Side-chain replacements in a nanobody against an SDR family oxidoreductase

The starting design was a nanobody (VHH) that sat across a short helix and its flanking loops on an SDR family NAD(P)-dependent oxidoreductase from Pseudomonadota. The target sequence may represent only one domain of the enzyme. All structures and binding outcomes here were predicted by computer, and none was measured.

Target: MPNKIILVTGSSSGFGRLTAEALGRAGHTVYAAMRDVAGRNAQNAAELSAIESTDIRPIELDVQSEPSTKAAVEKIIAESGQADVVVHDAGHMMFGPAEAFTPE

Starting nanobody: QVQLQESGGGLVQPGGSLRLSCAASGLTIRNAAISWYRQAPGKERELVATTFGRSGSTQYADSVKGRFTISRDNAKNTVSLQMNSLKPEDTAVYYCNLLDSRGYEISQYWGQGTQVTVSS

This is the structural model for those sequences.
């Protein structure tokens, strides 16, 4: 049984989107991070969240903004308790909230 | 046949409130992503609010945060938009949008729209 809480950056298109979809279909809880979730990416976010039999949760994230990163981490922790894995657009992985999110 | 029926639009004074409703028939909304969009004359259509698919989490455009609340009632198969503290800038046609995914296909449905006019 999958039990990982995964944050995928760059989820609106390309590799990030394919990764978020694959992890969601594998049974993980996926936070599909993108910019402008309530703007230009609203349709992309809605599409990901509607994928049958998955738990994919669109979330606002600008990776170059510390306030945006903090808000995203706070939401993930509030909803799921932790983030187990972070997948960046280039496919690199980081483990654990302390190493992945370094929340202050 | 899938249909979205919007209601609740009208004329209201600045500072007033309206509640829009979107009733879906022909499918269940439980796992669907449902959004309200709006389009004012001469402007591009813009997202107002979304209640995301299975999780039910929500997102709002910055211009409406704190004033509008989207909610879903899966038992009644409806989504509502409570609009408080309305401003003239909120004047637009409001559309309900539903995305549903079965297997590898995503189906998209639009309502016909309901006019909201905020004017003194």

Numbering is sequential along each chain, not an antibody scheme. The binder's Ala33 (CDR1), Phe52 (CDR2) and Leu99 (CDR3) converged on Ala46 in the target helix. CDR2 also reached the target's Val37, Thr54 and Arg57, while CDR3 ran from Gln43 to Glu52. Each design was made from, and compared with, the best one so far, called the reference.

Phe52Val, in CDR2, was predicted to destabilize the complex. The binder's phenyl ring had covered the target's Ala45, Ala46, Ser49 and Pro58, and the variant had no reliable placement. Valine was probably too short to span this shallow patch.

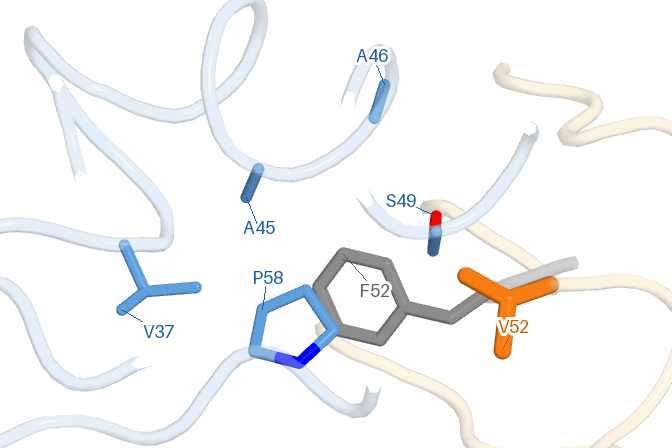
Phe52Val near the target's Ala45, Ala46, Ser49 and Pro58, with the old side chain gray, the new one orange and target residues blue. In every panel, a dashed line is a polar contact in that particular model; the description keeps to bonds found in a majority of the models.

Arg54Lys in CDR2, with Asn97Arg and Leu99Gln in CDR3, gave a poorer predicted binder. Arg54 had rested on the target's Thr54 and Leu99 on its Ala46 and Glu47, while Asn97 had no stable contact. The new pose was uncertain. A polar amide may have suited the alanine surface less than leucine did, though the replacements could not be separated.

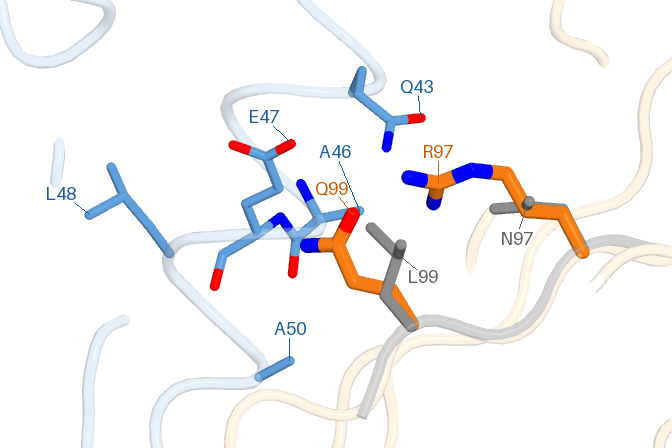
Leu99Gln and Asn97Arg, overlaid on the earlier pose, near the target's Gln43, Ala46 and Glu47.

The calculation disfavored Gln59Met in CDR2 combined with Ser101Ile and Arg102Ala in CDR3. Gln59 had lain against the target's Val37 and Ser101 against its Ala50 and Ile51, with Arg102 grazing Glu52. Nonpolar side chains might seem to suit the first two sites, but the combination yielded no trustworthy pose.

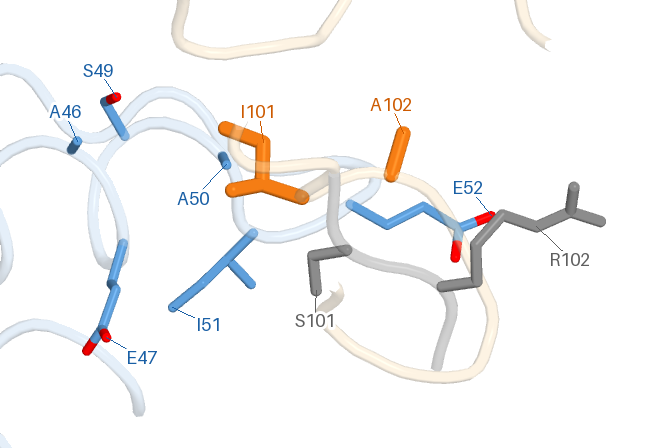
Ser101Ile and Arg102Ala, overlaid on the earlier pose, near the target's Ala50, Ile51 and Glu52.

With Ile34Val in CDR1, Ser55Gly and Arg102Ser, predicted binding was weaker. Ile34 had no lasting contact, Ser55 had leaned on the target's Arg57, and Arg102 was peripheral. Glycine removed a contacting side chain and may have loosened CDR2, but the variant's pose was too uncertain to tell.

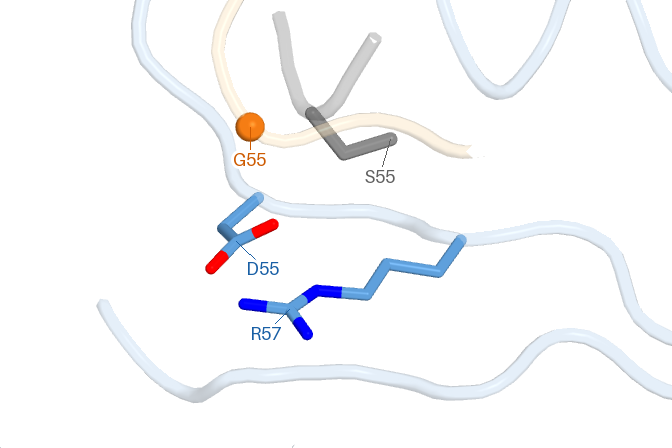
Ser55Gly, overlaid on the earlier pose, beside the target's Asp55 and Arg57.

Gly53Lys and Gly103Ser together were predicted to destabilize the complex. In CDR2, Gly53 had brushed the target's Ser49, and in CDR3 the backbone of Gly103 had hydrogen-bonded to its Glu52. No dependable pose emerged. Either loop may have needed glycine's small size or backbone freedom.

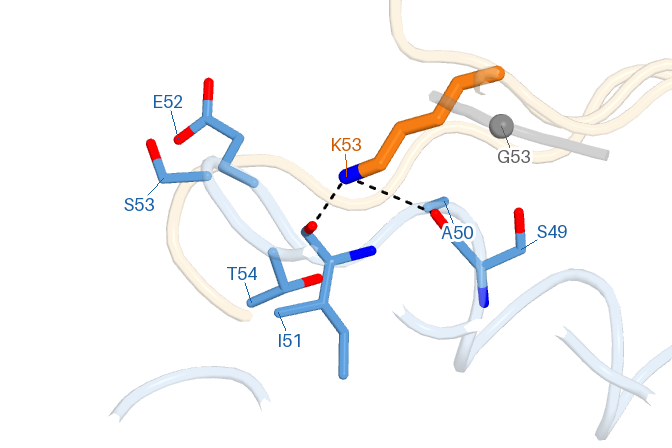
Gly53Lys beside the target's Ser49 to Thr54.

A design carrying Arg102Leu and Ile106Val, both in CDR3, was a poorer predicted binder. It removed a positive charge near the target's Glu52 and shortened the side chain lying on its Glu47. Either might have mattered, and the variant could not be placed reliably.

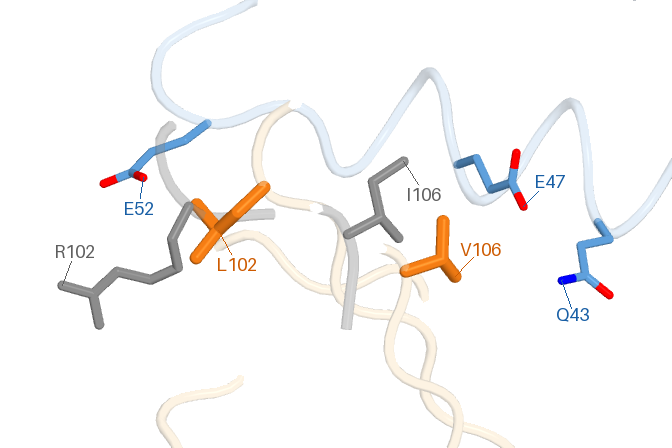
Ile106Val and Arg102Leu with the target's Gln43, Glu47 and Glu52.

Ala33Val alone was disfavored by the calculation. The binder's alanine had sat directly on the target's Ala46, and the variant lacked a settled pose. There was probably too little room for a branched side chain.

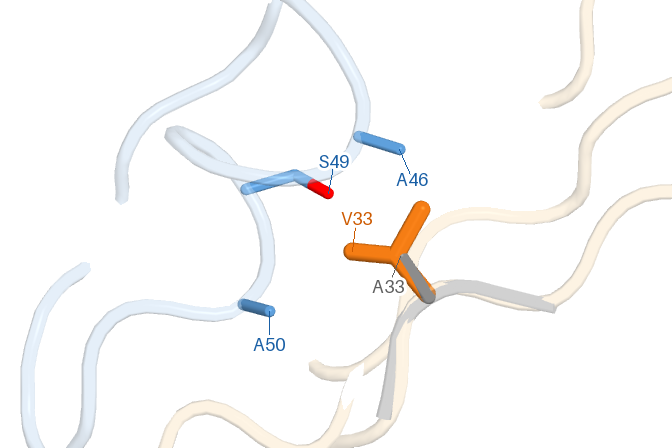
Ala33Val, overlaid on the earlier pose, facing the target's Ala46, Ser49 and Ala50.

Leu99Ile was predicted to stabilize the complex greatly. Isoleucine kept leucine's contacts with the target's Ala46 and Glu47, and the binder's Ser101 gained a backbone-to-backbone hydrogen bond with the target's Glu52. Branching nearer the main chain may have set CDR3 in a better-fitting shape. This design became the reference.

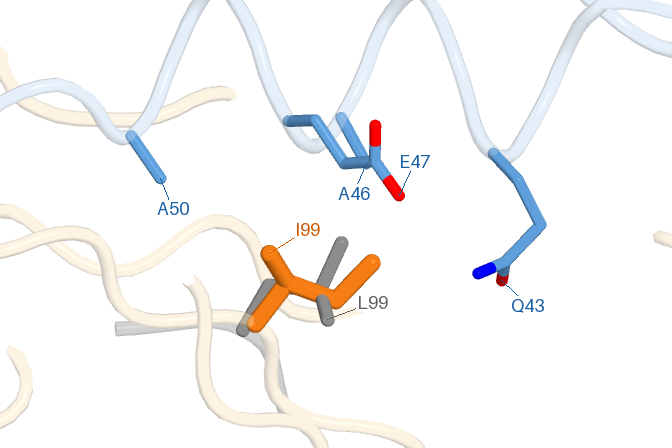
Leu99Ile against the target's Ala46, Glu47 and Ala50.

Predicted binding was much weaker with Ser55Ala and Gln59Arg. Ser55 had touched the target's Arg57, and Gln59 now lay on both its Val37 and Ala38. The variant had no credible pose. A long cation may have fitted that nonpolar patch badly, although the lost serine hydroxyl could also have contributed.

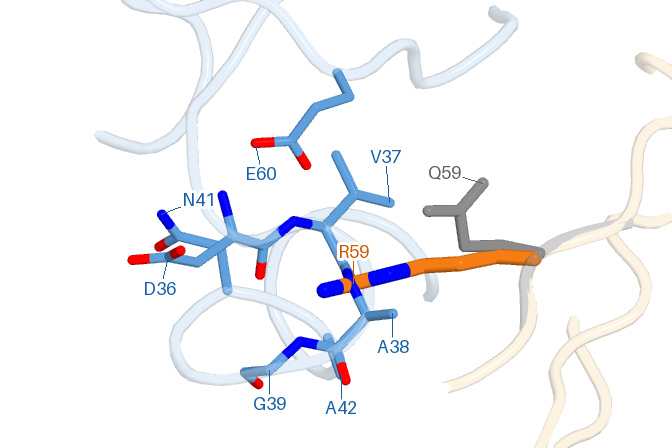
Gln59Arg, overlaid on the earlier pose, near the target's Val37, Ala38 and Glu60.

Arg102Gln made a poorer predicted binder. In this reference the arginine lay against the target's Glu52, which glutamine only skimmed. The glutamate probably preferred a longer, positively charged partner, consistent with the earlier designs that replaced Arg102.

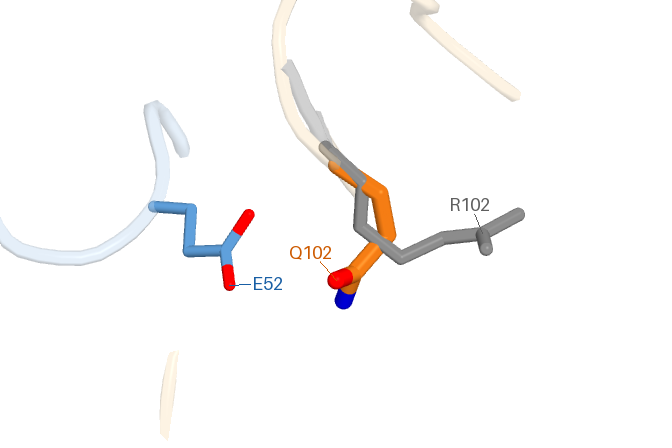
Arg102Gln beside the target's Glu52.

Phe52Tyr, Gly53Asn and Ser101Asp were strongly disfavored as a set. The tyrosine kept the target's Ala45, Ser49 and Pro58 but lost Val37 and Ala46, and the binder's Gln59 left the target's Ala38. Asn53 hydrogen-bonded to the backbone of the target's Ser49, replacing a bond from the glycine backbone, while Asp101 kept serine's contacts. Asparagine may have displaced CDR2, or aspartate may have been unwelcome near the target's Glu47 and Glu52.

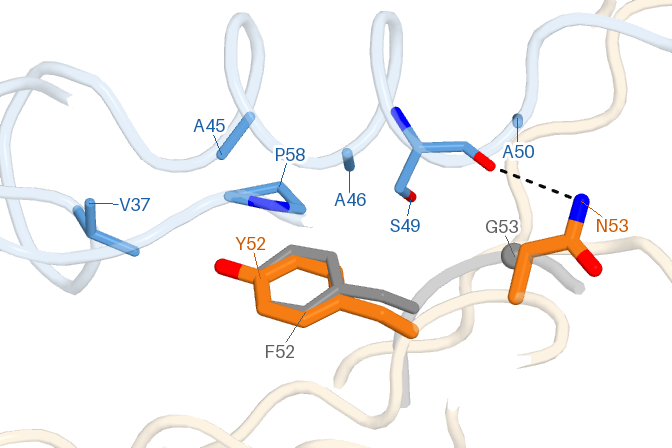
Phe52Tyr and Gly53Asn near the target's Val37, Ala46, Ser49 and Pro58.

Asn31Gln in CDR1, with Phe52Tyr and Arg54Ala, gave a better predicted binder. Asn31 had hardly reached the target, whereas the longer glutamine hydrogen-bonded to the backbone of the target's Ser49, Ile51 and Ser53 and lay along Ala50 to Glu52. Tyr52 retained the ring's contacts except Val37, and Ala54 was as marginal as the arginine had been. Glutamine was the likeliest contributor, though it was not isolated, and tyrosine was evidently tolerable here. All three replacements were carried forward.

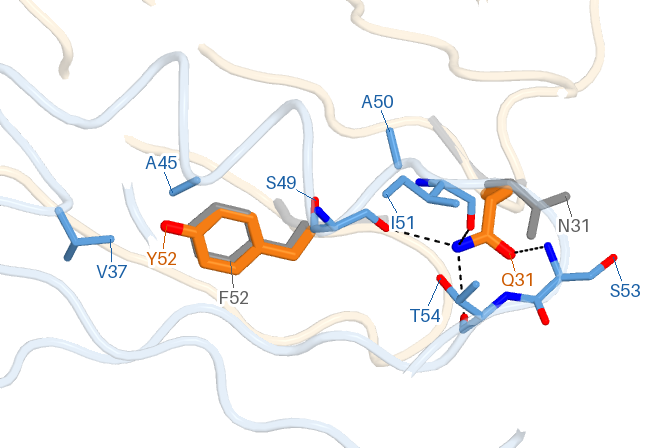
Phe52Tyr and Asn31Gln with the target's Ala45, Ser49, Ile51 and Ser53.

Ser101Arg with Ile106Thr left predicted binding about the same. The arginine formed a salt bridge with the target's Glu21 and further backbone hydrogen bonds at Glu47 and Ala50, but approached the like charges of Arg17 and Arg25. Thr106 largely withdrew from the target's Glu47, and the binder's Gln31 and Ile99 lost touch with the target's Ala50 and Ala46, respectively. Gains and losses seemed to cancel, and the reference stood.

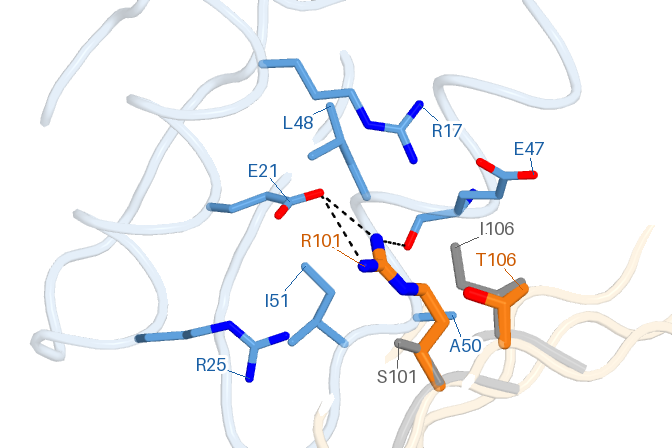
Ser101Arg and Ile106Thr with the target's Arg17, Glu21, Arg25 and Glu47.

Ala32Met in CDR1 and Gln59Glu were predicted to destabilize the complex severely. Ala32 had just reached the target's Ala50, Gln59 had covered its Val37 and Ala38, and the variant's pose was unresolved. Methionine may have crowded CDR1, or a charge may have been costly on the nonpolar patch.

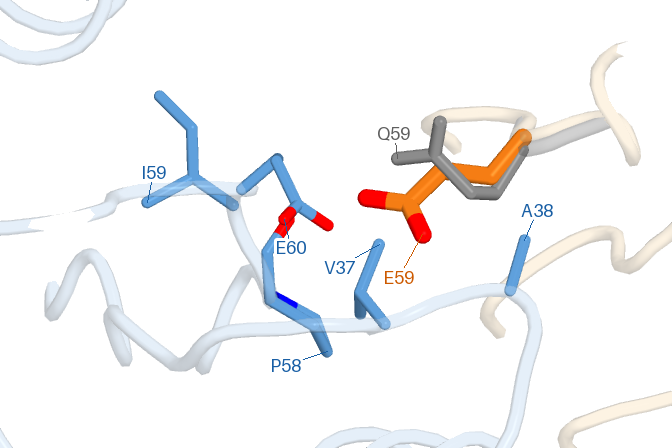
Gln59Glu, overlaid on the earlier pose, near the target's Val37, Ala38 and Glu60.

The calculation favored Ser55Asp with Ile106Thr. Aspartate kept serine's contact with the target's Arg57 and added a salt bridge to it, despite the target's Glu79 nearby. The binder's Ala54 gained a backbone hydrogen bond with the target's Ser49, while Gln31 lost its bond there. Since Thr106 again only grazed the target's Glu47, the salt bridge was the more plausible source of the gain. This design became the reference.

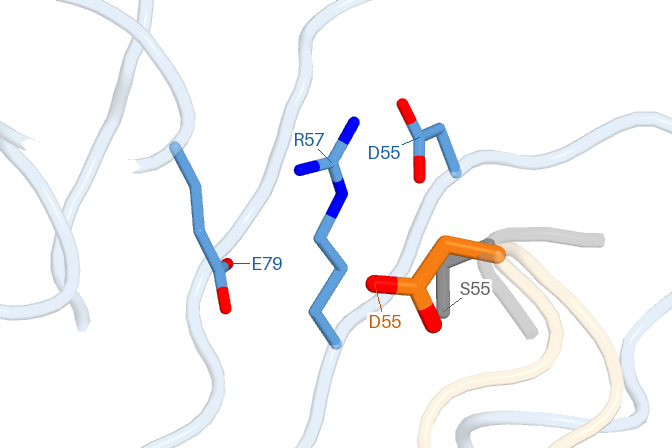
Ser55Asp with the target's Arg57 and Glu79.

Ser101Arg on its own made little difference to predicted binding. It again paired with the target's Glu21 and bonded to the Glu47 backbone, close to Arg17 and Arg25. Meanwhile the binder's Arg102 lost the salt bridge it had been making with the target's Glu52. One ion pair had apparently been traded for another, and Ser101 stayed.

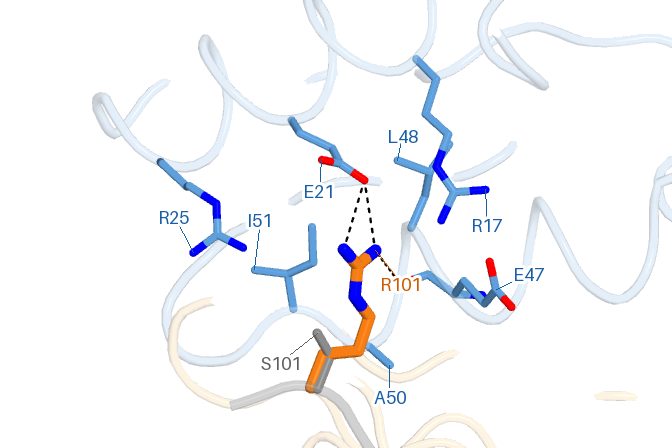
Ser101Arg among the target's Arg17, Glu21, Arg25 and Glu47.

Gln31Arg, Tyr52Glu and Gly53Ser produced a far poorer predicted binder. The nanobody adopted a different pose, with Arg31 and Ser53 at the target's Ala38 and Glu52 of the binder at the target's Gly39 and Arg40. Gone were glutamine's bonds to the target's loop backbone, the ring on the helix and glycine's bond to Ser49. The new contacts apparently could not make up for these.

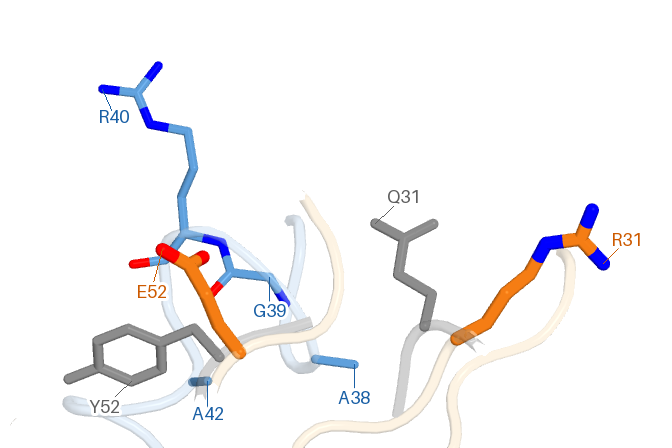
Tyr52Glu and Gln31Arg, with the old binder overlaid on the new pose, near the target's Ala38, Gly39 and Arg40.

Predicted binding fell sharply with Arg30Ser in CDR1, Asn97Phe and Gly103Pro. Arg30 had formed a salt bridge with the target's Glu52, Asn97 had grazed its Gln43, and the Gly103 backbone had bonded to its Arg25. No reliable pose was found. Serine removed the charge and proline may have distorted CDR3, but their shares were unknown.

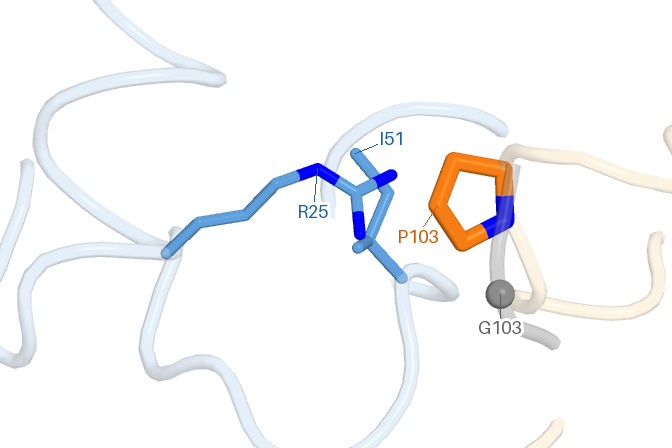
Gly103Pro, overlaid on the earlier pose, near the target's Arg25 and Ile51.

The best design overall carried Asn31Gln, Phe52Tyr, Arg54Ala, Ser55Asp, Leu99Ile and Ile106Thr. It was a far better predicted binder than the start, with a confidently modelled interface.

Final nanobody: QVQLQESGGGLVQPGGSLRLSCAASGLTIRQAAISWYRQAPGKERELVATTYGADGSTQYADSVKGRFTISRDNAKNTVSLQMNSLKPEDTAVYYCNLIDSRGYETSQYWGQGTQVTVSS

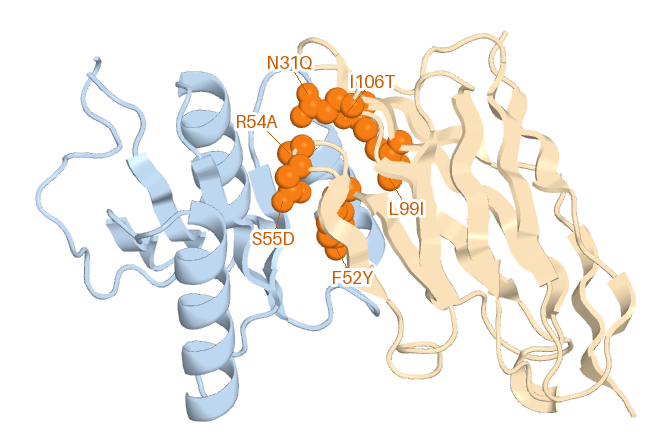
The final complex, with the target pale blue, the binder pale orange and side chains that differ from the start as orange spheres.

Against this target, the predictions favored a close nonpolar fit around the helix at Ala46. On the binder, that meant a small alanine at 33, an aromatic ring at 52 and, most clearly, isoleucine at 99. Around this core they favored Gln31 reaching the target's loop backbone, Asp55 facing its Arg57, and Arg30 and Arg102 facing its Glu52, although only Arg102 among these was tested alone. The binder's Leu47 and Gln59 covered the target's Val37, Ala38 and Ala42, and its Tyr37 and Gln108 hydrogen-bonded to the target's Gln43.

The predictions argued against more bulk at binder position 33, a short side chain at 52 and loss of the charge at 102. Designs that replaced Gln59, Gly53 or Gly103 were also disfavored, always alongside other replacements. Arginine at 101 added contacts without a predicted gain, so a new salt bridge was best judged together with the charges around it and the contacts it displaced.